Interviewer: A tyrosine sits on a helix of our target, large ribosomal subunit protein uL22 from Bacteroidota, offering an aromatic ring to pack against.

The target reads: MEAVAKLKDFPTSPRKARLVADLIRGKKVNQALGILTYQPQQAAPVIKKVLLSAIANWQNKNEDARIEDADLYVKTIMIDGGRMLKRLRPAPQGRAYRVRKRSQHITIVVDTLENQSA

The starting antibody Fv, with each chain numbered sequentially, reads: VH: EVQLVQSGAEVKKPGSSVKVSCKASGGNFRNYIISWVRQAPGQGLEWMGVIYQLRDYLNYAQKFQGRVTITADESTSTAYMELSSLRSEDTAVYYCARVDTTGLLMDYWGQGTLVTVSS VL: NFMLTQPHSVSESPGKTVTISCTRSSGSIGDYGVQWYQQRPGSAPTTVIYENTKRPSGVPDRFSGSIDSSSNSASLTISGLKTEDEADYYCQSVSYYNTIQVFGGGTKLTVL

Backbone model:
């Protein structure tokens, strides 16, 4: 019984965000939250917020369960390059050129370790 | 190498305040996570609080909330712990320690500062 | 808030093995990471185990850490005891989000 949280359109480099994501992938949620709290990278607080949302979503689906008994872990974390907006801009010389605008999406899935078997 | 050097021993009267300093070297102080831990004579270690300037993070143990103030001065690479309304049971060695980036391990400790509270 | 409970003292002969326990009152102990510190009289603590089982550089491999989920406890095991191992030993762990740090009450190890 997994739970998902997503964040769209946040302003950070996908490469830098993926470095932080790699630190927490597969970790139990308490370890992941501790790692994120003290990371120097700017993406860490944002990823922590998404993880907290995934945990809250899990609790909402499992009202009878205790989080401390559920043994939750970060099953999936993805930093997806979002839709790349490509705009043509007129230049003073009359030549158009493209301006790229990055749009990043964070997806976190938490699940109980008991559900890991095939 | 990381070093934490604390201010010298102090003798204080009940009801007064003490401010212990912890000067850090060997890295970028803004990135340091500094915890304060005390130990009364013959007693165990007791966590007091933590400061992390890079994330504007500050937290105190409930027992000391309202009496303790933890600050840091980046220009001098120095963290401070001030404990007010001192009582005889506040007699202890006060340590600063750097917490690693996992938030778990106190990997470098200052030498300790003895604060004696007596009339 | 949670507590970490350690035995007050343990003793054992040189060359033997001793185990010091650390029991967590709430929350799964394996989820929060356990550190072990050694403290000799008059000195600051030094790390012997961190993150449940890891040894810092310079700590002999006769020091080991383990977790027992069924009793919700951590253990520090010191094999081949030496008289220099005589010290106080503290376990330490954290709360949710690492917002609270908690020490066990400490264990005095005597090497007879």
């Amino acid at each position: 019984m997994e739970a998902v949280a997503k964040l769209k359109d946040f302003p950070t480099s996908p490469r830098k965000a993926r470095l932080v994501a790699d630190l927490i992938r597969g970790k139990k949620v308490n370890q992941a939250l501790g790692i994120l709290t003290y990371q120097p990278q700017q993406a860490a607080p944002v990823i922590k917020k998404v993880l907290l949302s995934a945990i809250a979503n899990w609790q909402n689906k499992n009202e009878d369960a205790r989080i401390e008994d559920a043994d939750l872990y970060v099953k999936t974390i993805m930093i997806d390059g979002g839709r790349m907006l490509k705009r043509l801009r007129p230049a003073p010389q009359g030549r158009a050129y493209r301006v790229r605008k990055r749009s990043q999406h964070i997806t976190i899935v938490v699940d109980t370790l008991e559900n890991q078997s095939a | 190498e990381v070093q934490l050097v604390q201010s010298g021993a102090e003798v204080k009267k009940p009801g007064s305040s003490v401010k212990v300093s912890c000067k850090a070297s060997g890295g970028n102080f803004r990135n340091y996570i500094i915890s304060w831990v005390r130990q009364a004579p013959g007693q165990g270690l007791e966590w007091m609080g933590v400061i992390y300037q890079l994330r504007d993070y500050l937290n105190y143990a409930q027992k000391f909330q309202g009496r303790v103030t933890i600050t840091a001065d980046e220009s001098t690479s120095t963290a401070y712990m001030e404990l007010s309304s001192l009582r005889s049971e506040d007699t202890a060695v006060y340590y600063c320690a750097r917490v690693d980036t996992t938030g778990l391990l106190m990997d470098y400790w200052g030498q300790g500062t003895l604060v004696t509270v007596s009339s | 808030n949670f507590m970490l409970t350690q035995p007050h003292s343990v003793s054992e002969s040189p060359g033997k093995t001793v185990t010091i326990s650390c029991t967590r009152s709430s929350g799964s102990i394996g989820d929060y990471g356990v550190q072990w510190y050694q403290q000799r009289p008059g000195s600051a603590p030094t790390t012997v185990i961190y993150e449940n089982t890891k040894r810092p550089s310079g700590v002999p491999d006769r020091f080991s850490g383990s977790i027992d989920s069924s009793s919700n406890s951590a253990s520090l095991t010191i094999s081949g005891l030496k008289t220099e191992d005589e010290a106080d030993y503290y376990c330490q762990s954290v709360s949710y989000y690492n917002t609270i740090q908690v020490f066990g009450g400490g264990t005095k190890l005597t090497v007879l």

What kind of evidence do we have?

Designer: Every structure and outcome here is a computed prediction of binding, with nothing measured.

Interviewer: The first trial is light Asn98→Gly, in CDR-L3. What happens?

Designer: It is predicted to be harmless, with no gain. The starting design has no reliable placement on the target, and removing this side chain doesn't supply one. The start remains the current lead.

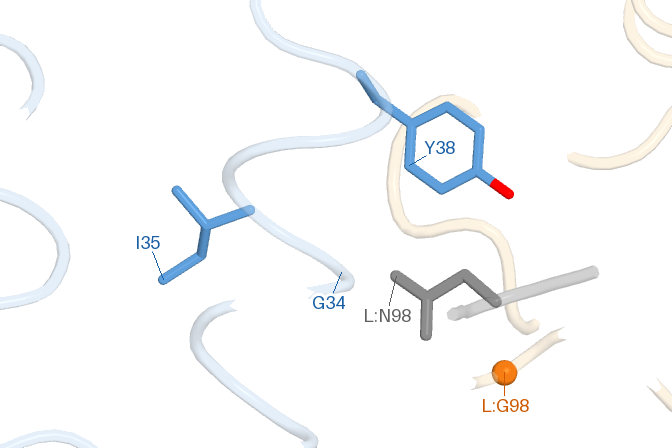
Light Asn98→Gly, with the old side chain in gray, the new residue in orange and target Gly34, Ile35 and Tyr38 in blue. In every panel, a dashed line is a polar contact in that particular model; some don't hold up in repeat predictions, and the text doesn't count them.

Interviewer: And next door, light Tyr97→Trp?

Designer: The change is predicted to be tolerated, but isn't kept. With either aromatic ring, the binding position stays uncertain.

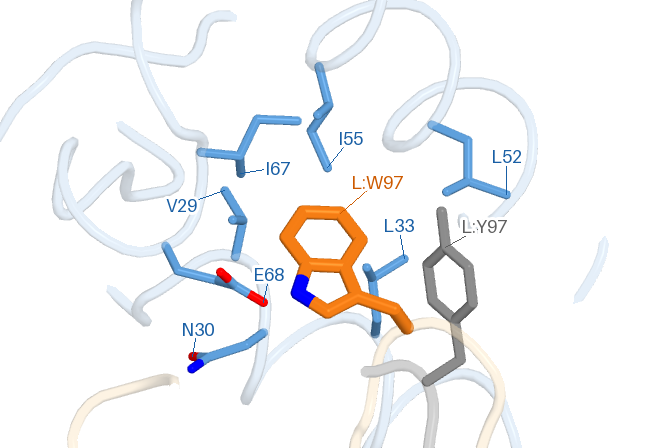
Light Tyr97→Trp, with target residues including Val29, Leu33, Ile55 and Ile67.

Interviewer: What about heavy Thr102→Asn, in CDR-H3?

Designer: It comes out about level in silico. Trading one small polar side chain for another leaves the complex unsettled, and threonine stays.

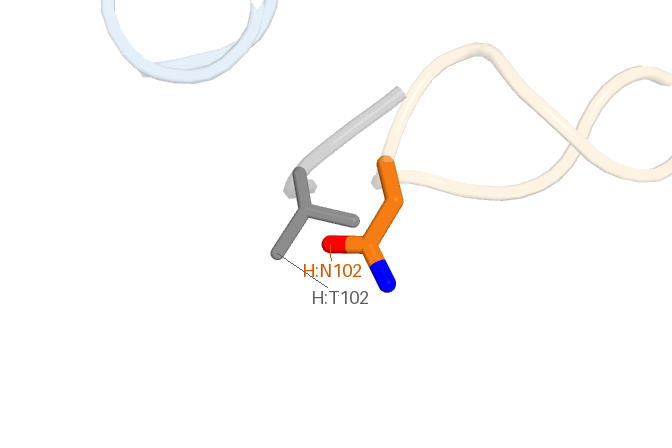
Heavy Thr102→Asn, with no target residue near enough to draw.

Interviewer: How does heavy Tyr52→Asn fare, in CDR-H2?

Designer: It underperforms the start in silico. A large ring gives way to a short amide, but neither version has dependable contacts to explain the result.

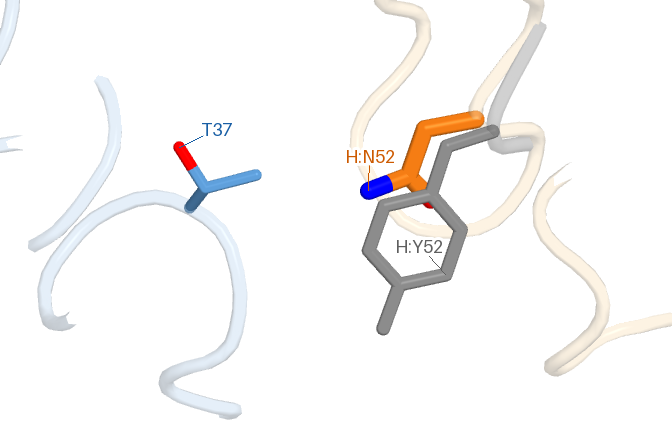
Heavy Tyr52→Asn near target Thr37, with the old binder laid onto the new pose.

Interviewer: And heavy Leu54→Glu, in the same loop?

Designer: That is a predicted loss. A charge may suit this spot less than a hydrophobic group, though without a trustworthy structure that is a guess.

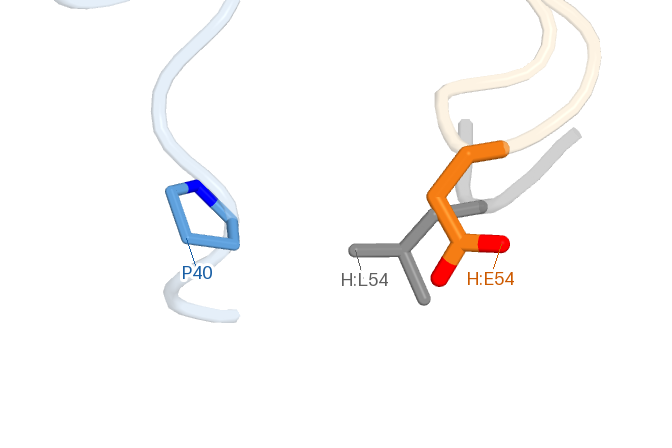
Heavy Leu54→Glu beside target Pro40.

Interviewer: What does heavy Tyr52→Thr do?

Designer: It is predicted to be harmful, so the start still leads. Placement remains uncertain, but two smaller polar replacements have now fallen short, suggesting that the ring matters.

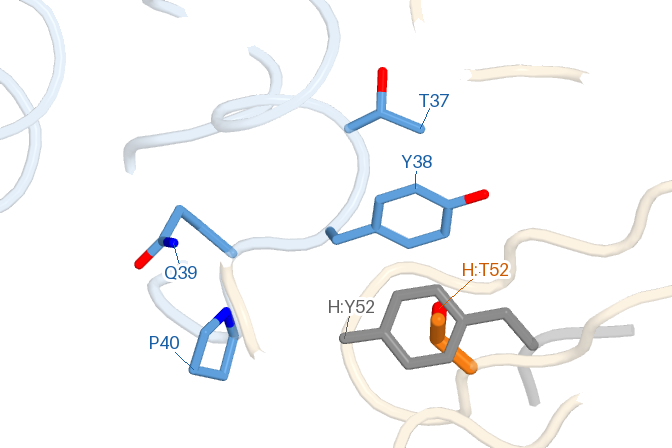
Heavy Tyr52→Thr with target Thr37, Tyr38, Gln39 and Pro40.

Interviewer: How about light Asp31→Ser, in CDR-L1?

Designer: It outperforms the start in silico and becomes the current lead. The antibody now takes a credible position, where the serine hydrogen-bonds to and rests against target Lys28, while its backbone bonds to target Asn30. Target Glu68, Asp69 and Asp71 lie near this loop, so shedding a negative charge may ease repulsion.

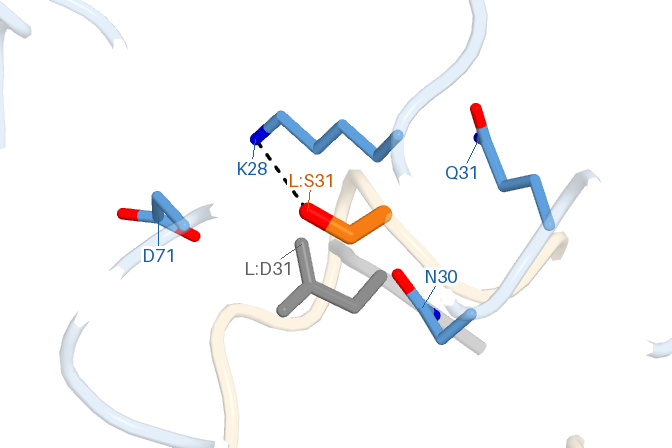
Light Asp31→Ser with target Lys28, Asn30, Gln31 and Asp71.

Interviewer: And heavy Ile33→Val, in CDR-H1?

Designer: A predicted gain, and it is carried forward. Both side chains lie against target Tyr38. Elsewhere, light Tyr32 gains a hydrogen bond to the backbone of target Glu68 and light Tyr96 meets target Ile67, while heavy Tyr57 leaves target Tyr38. Being one carbon smaller may let the antibody settle differently.

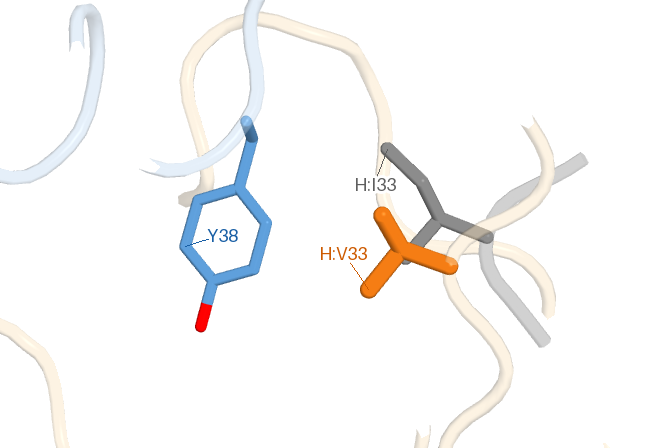
Heavy Ile33→Val beside target Tyr38.

Interviewer: What comes of heavy Thr102→Ile?

Designer: It brings a large predicted gain, making this the current lead. Threonine only grazes target Gly34 and Ile35, whereas isoleucine packs against target Leu23. Heavy Tyr57 and Val99 also close on target Tyr38, although the light chain's newly gained contacts go. Asparagine made no difference here in the starting design, so hydrophobic bulk is plausibly what this patch rewards.

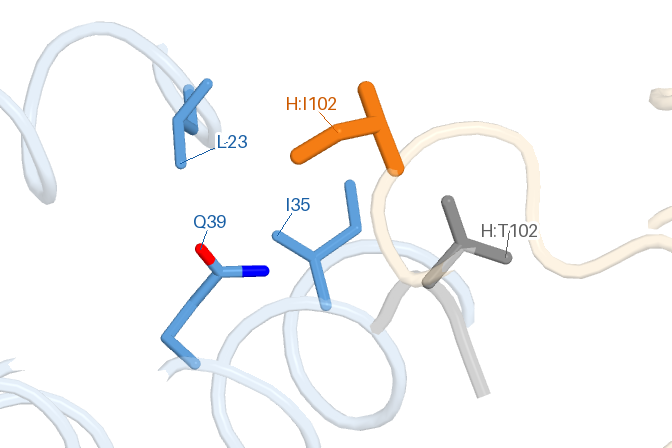
Heavy Thr102→Ile with target Leu23, Ile35 and Gln39.

Interviewer: What about heavy Asn31→Tyr, in CDR-H1?

Designer: It underperforms the current lead in silico and is dropped. The ring leans on target Pro40, which asparagine hardly reaches. However, heavy Val99 loses target Tyr38, and the backbones of light Val94 and Tyr96 lose their hydrogen bonds to target Asn30. New contacts, including one from the light Ser95 backbone to that asparagine, apparently don't compensate.

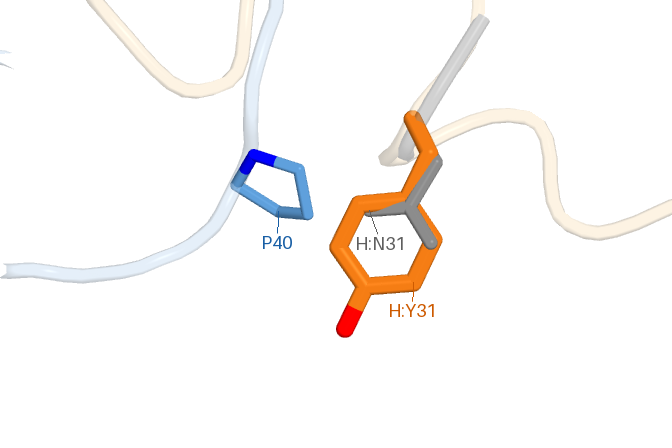
Heavy Asn31→Tyr beside target Pro40.

Interviewer: And light Gly33→Thr, in CDR-L1?

Designer: The change is predicted to be harmful, so glycine stays. Threonine presses against target Gln31, which glycine only brushes, and light Glu51 gains a hydrogen bond there. Yet the same backbone bonds to target Asn30 disappear. The branched side chain may nudge CDR-L3 out of position.

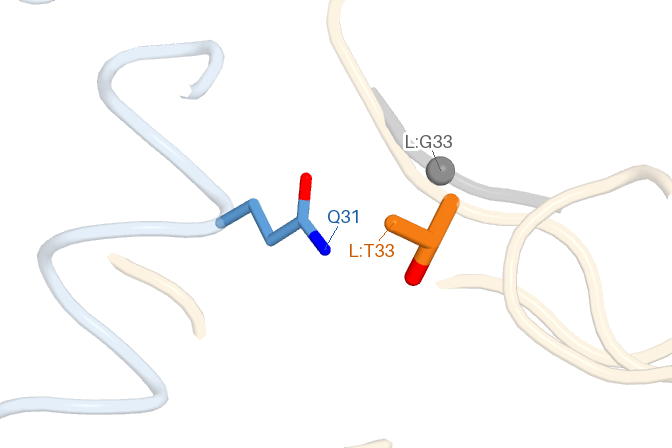
Light Gly33→Thr beside target Gln31.

Interviewer: How does heavy Thr101→Lys do, in CDR-H3?

Designer: It is predicted to be severely damaging and isn't kept. The backbone still bonds to target Gln39, but threonine's packing against target Tyr38 is gone. Heavy Val99 also loses that ring, and heavy Ile102 shifts from target Leu23 to Ile35. A long, charged side chain probably fits this closely packed spot poorly.

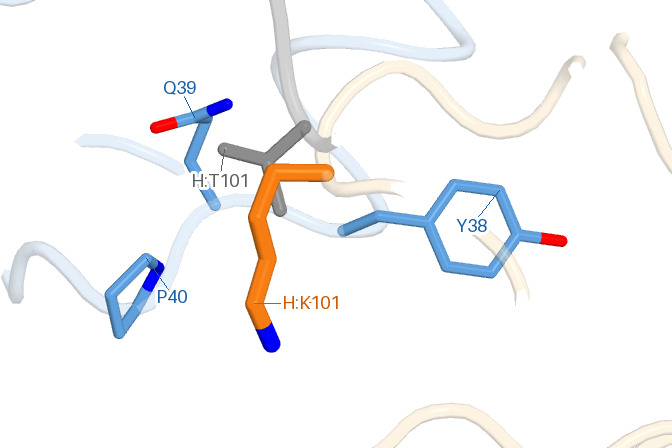
Heavy Thr101→Lys with target Tyr38, Gln39 and Pro40.

Interviewer: What happens with heavy Tyr52→Asn on the current lead?

Designer: A large predicted loss, so tyrosine stays. It packs against target Tyr38 and hydrogen-bonds to the backbone of target Tyr38 and Gln39. With asparagine, the antibody can no longer be placed reliably. Like threonine earlier, asparagine probably lacks the reach and surface to do both jobs.

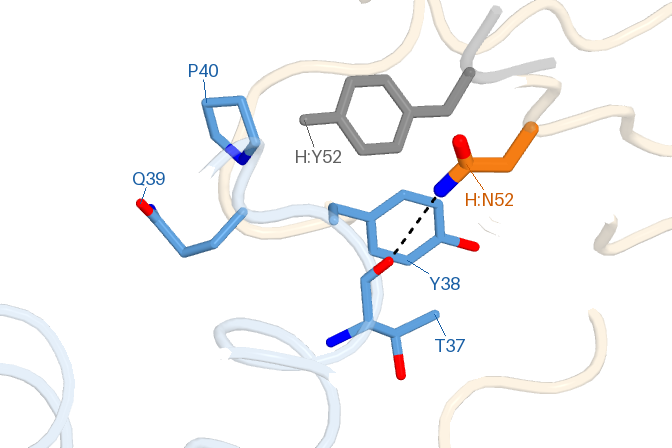
Heavy Tyr52→Asn with target Thr37, Tyr38, Gln39 and Pro40.

Interviewer: And light Lys54→Trp, in CDR-L2?

Designer: It underperforms by a wide margin in silico and is set aside. The lysine sits near target Lys27, so removing its like charge might seem attractive. But tryptophan finds no lasting contact, light Glu51 loses its salt bridge to target Lys27, and contacts from heavy Val99 and light Val94 go too. The bulky ring may disturb its neighbours, outweighing any relief from repulsion.

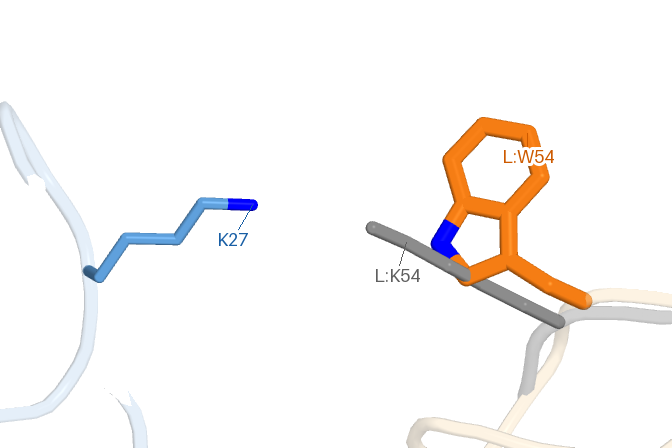
Light Lys54→Trp beside target Lys27.

Interviewer: What about light Val94→His, in CDR-L3?

Designer: It is predicted to be tolerated, with no clear advantage, so valine stays. Histidine keeps the backbone bond to target Asn30 and adds one from its side chain, while the CDR-H3 backbone gains bonds to target Gln31. Lost packing, from heavy Val99 on target Tyr38 and heavy Leu104 on target Ile35, may cancel the benefit.

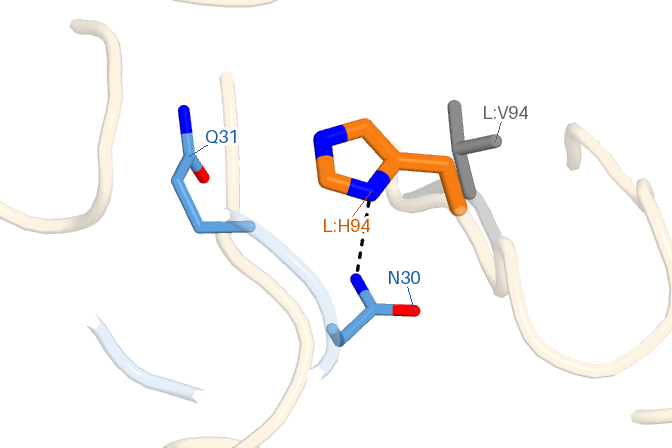
Light Val94→His with target Asn30 and Gln31.

Interviewer: Which design is best overall?

Designer: The one combining light Asp31→Ser, heavy Ile33→Val and heavy Thr102→Ile. It far outperforms the start in silico and has a confidently modelled interface.

Its sequence is: VH: EVQLVQSGAEVKKPGSSVKVSCKASGGNFRNYVISWVRQAPGQGLEWMGVIYQLRDYLNYAQKFQGRVTITADESTSTAYMELSSLRSEDTAVYYCARVDTIGLLMDYWGQGTLVTVSS VL: NFMLTQPHSVSESPGKTVTISCTRSSGSIGSYGVQWYQQRPGSAPTTVIYENTKRPSGVPDRFSGSIDSSSNSASLTISGLKTEDEADYYCQSVSYYNTIQVFGGGTKLTVL

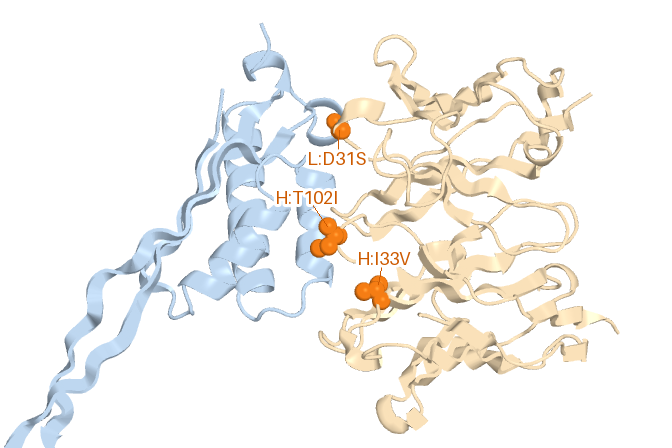
The final complex, with the target in pale blue, the binder in pale orange and side chains that differ from the start as orange spheres.

Interviewer: So what does this target want from a binder?

Designer: The predictions favor surrounding target Tyr38. That means tyrosine at heavy 52 for packing and hydrogen bonding, with compact valine at heavy 33 and threonine at heavy 101, supported by heavy Tyr57, Val99 and Leu104. They also favor a hydrophobic side chain at heavy 102 to reach target Leu23.

On the light chain, they favor small, neutral serine at 31, which ends up bonding to the backbone of target Asp71, and glycine at 33. The backbone bonds from light Val94 and Tyr96 to target Asn30 look worth preserving, as does the salt bridge from light Glu51 to target Lys27.

They disfavor small polar residues at heavy 52, glutamate at heavy 54 and lysine at heavy 101, along with the bulkier residues tried at heavy 31, light 33 and light 54. A new local contact can still come with a predicted loss when established contacts elsewhere give way.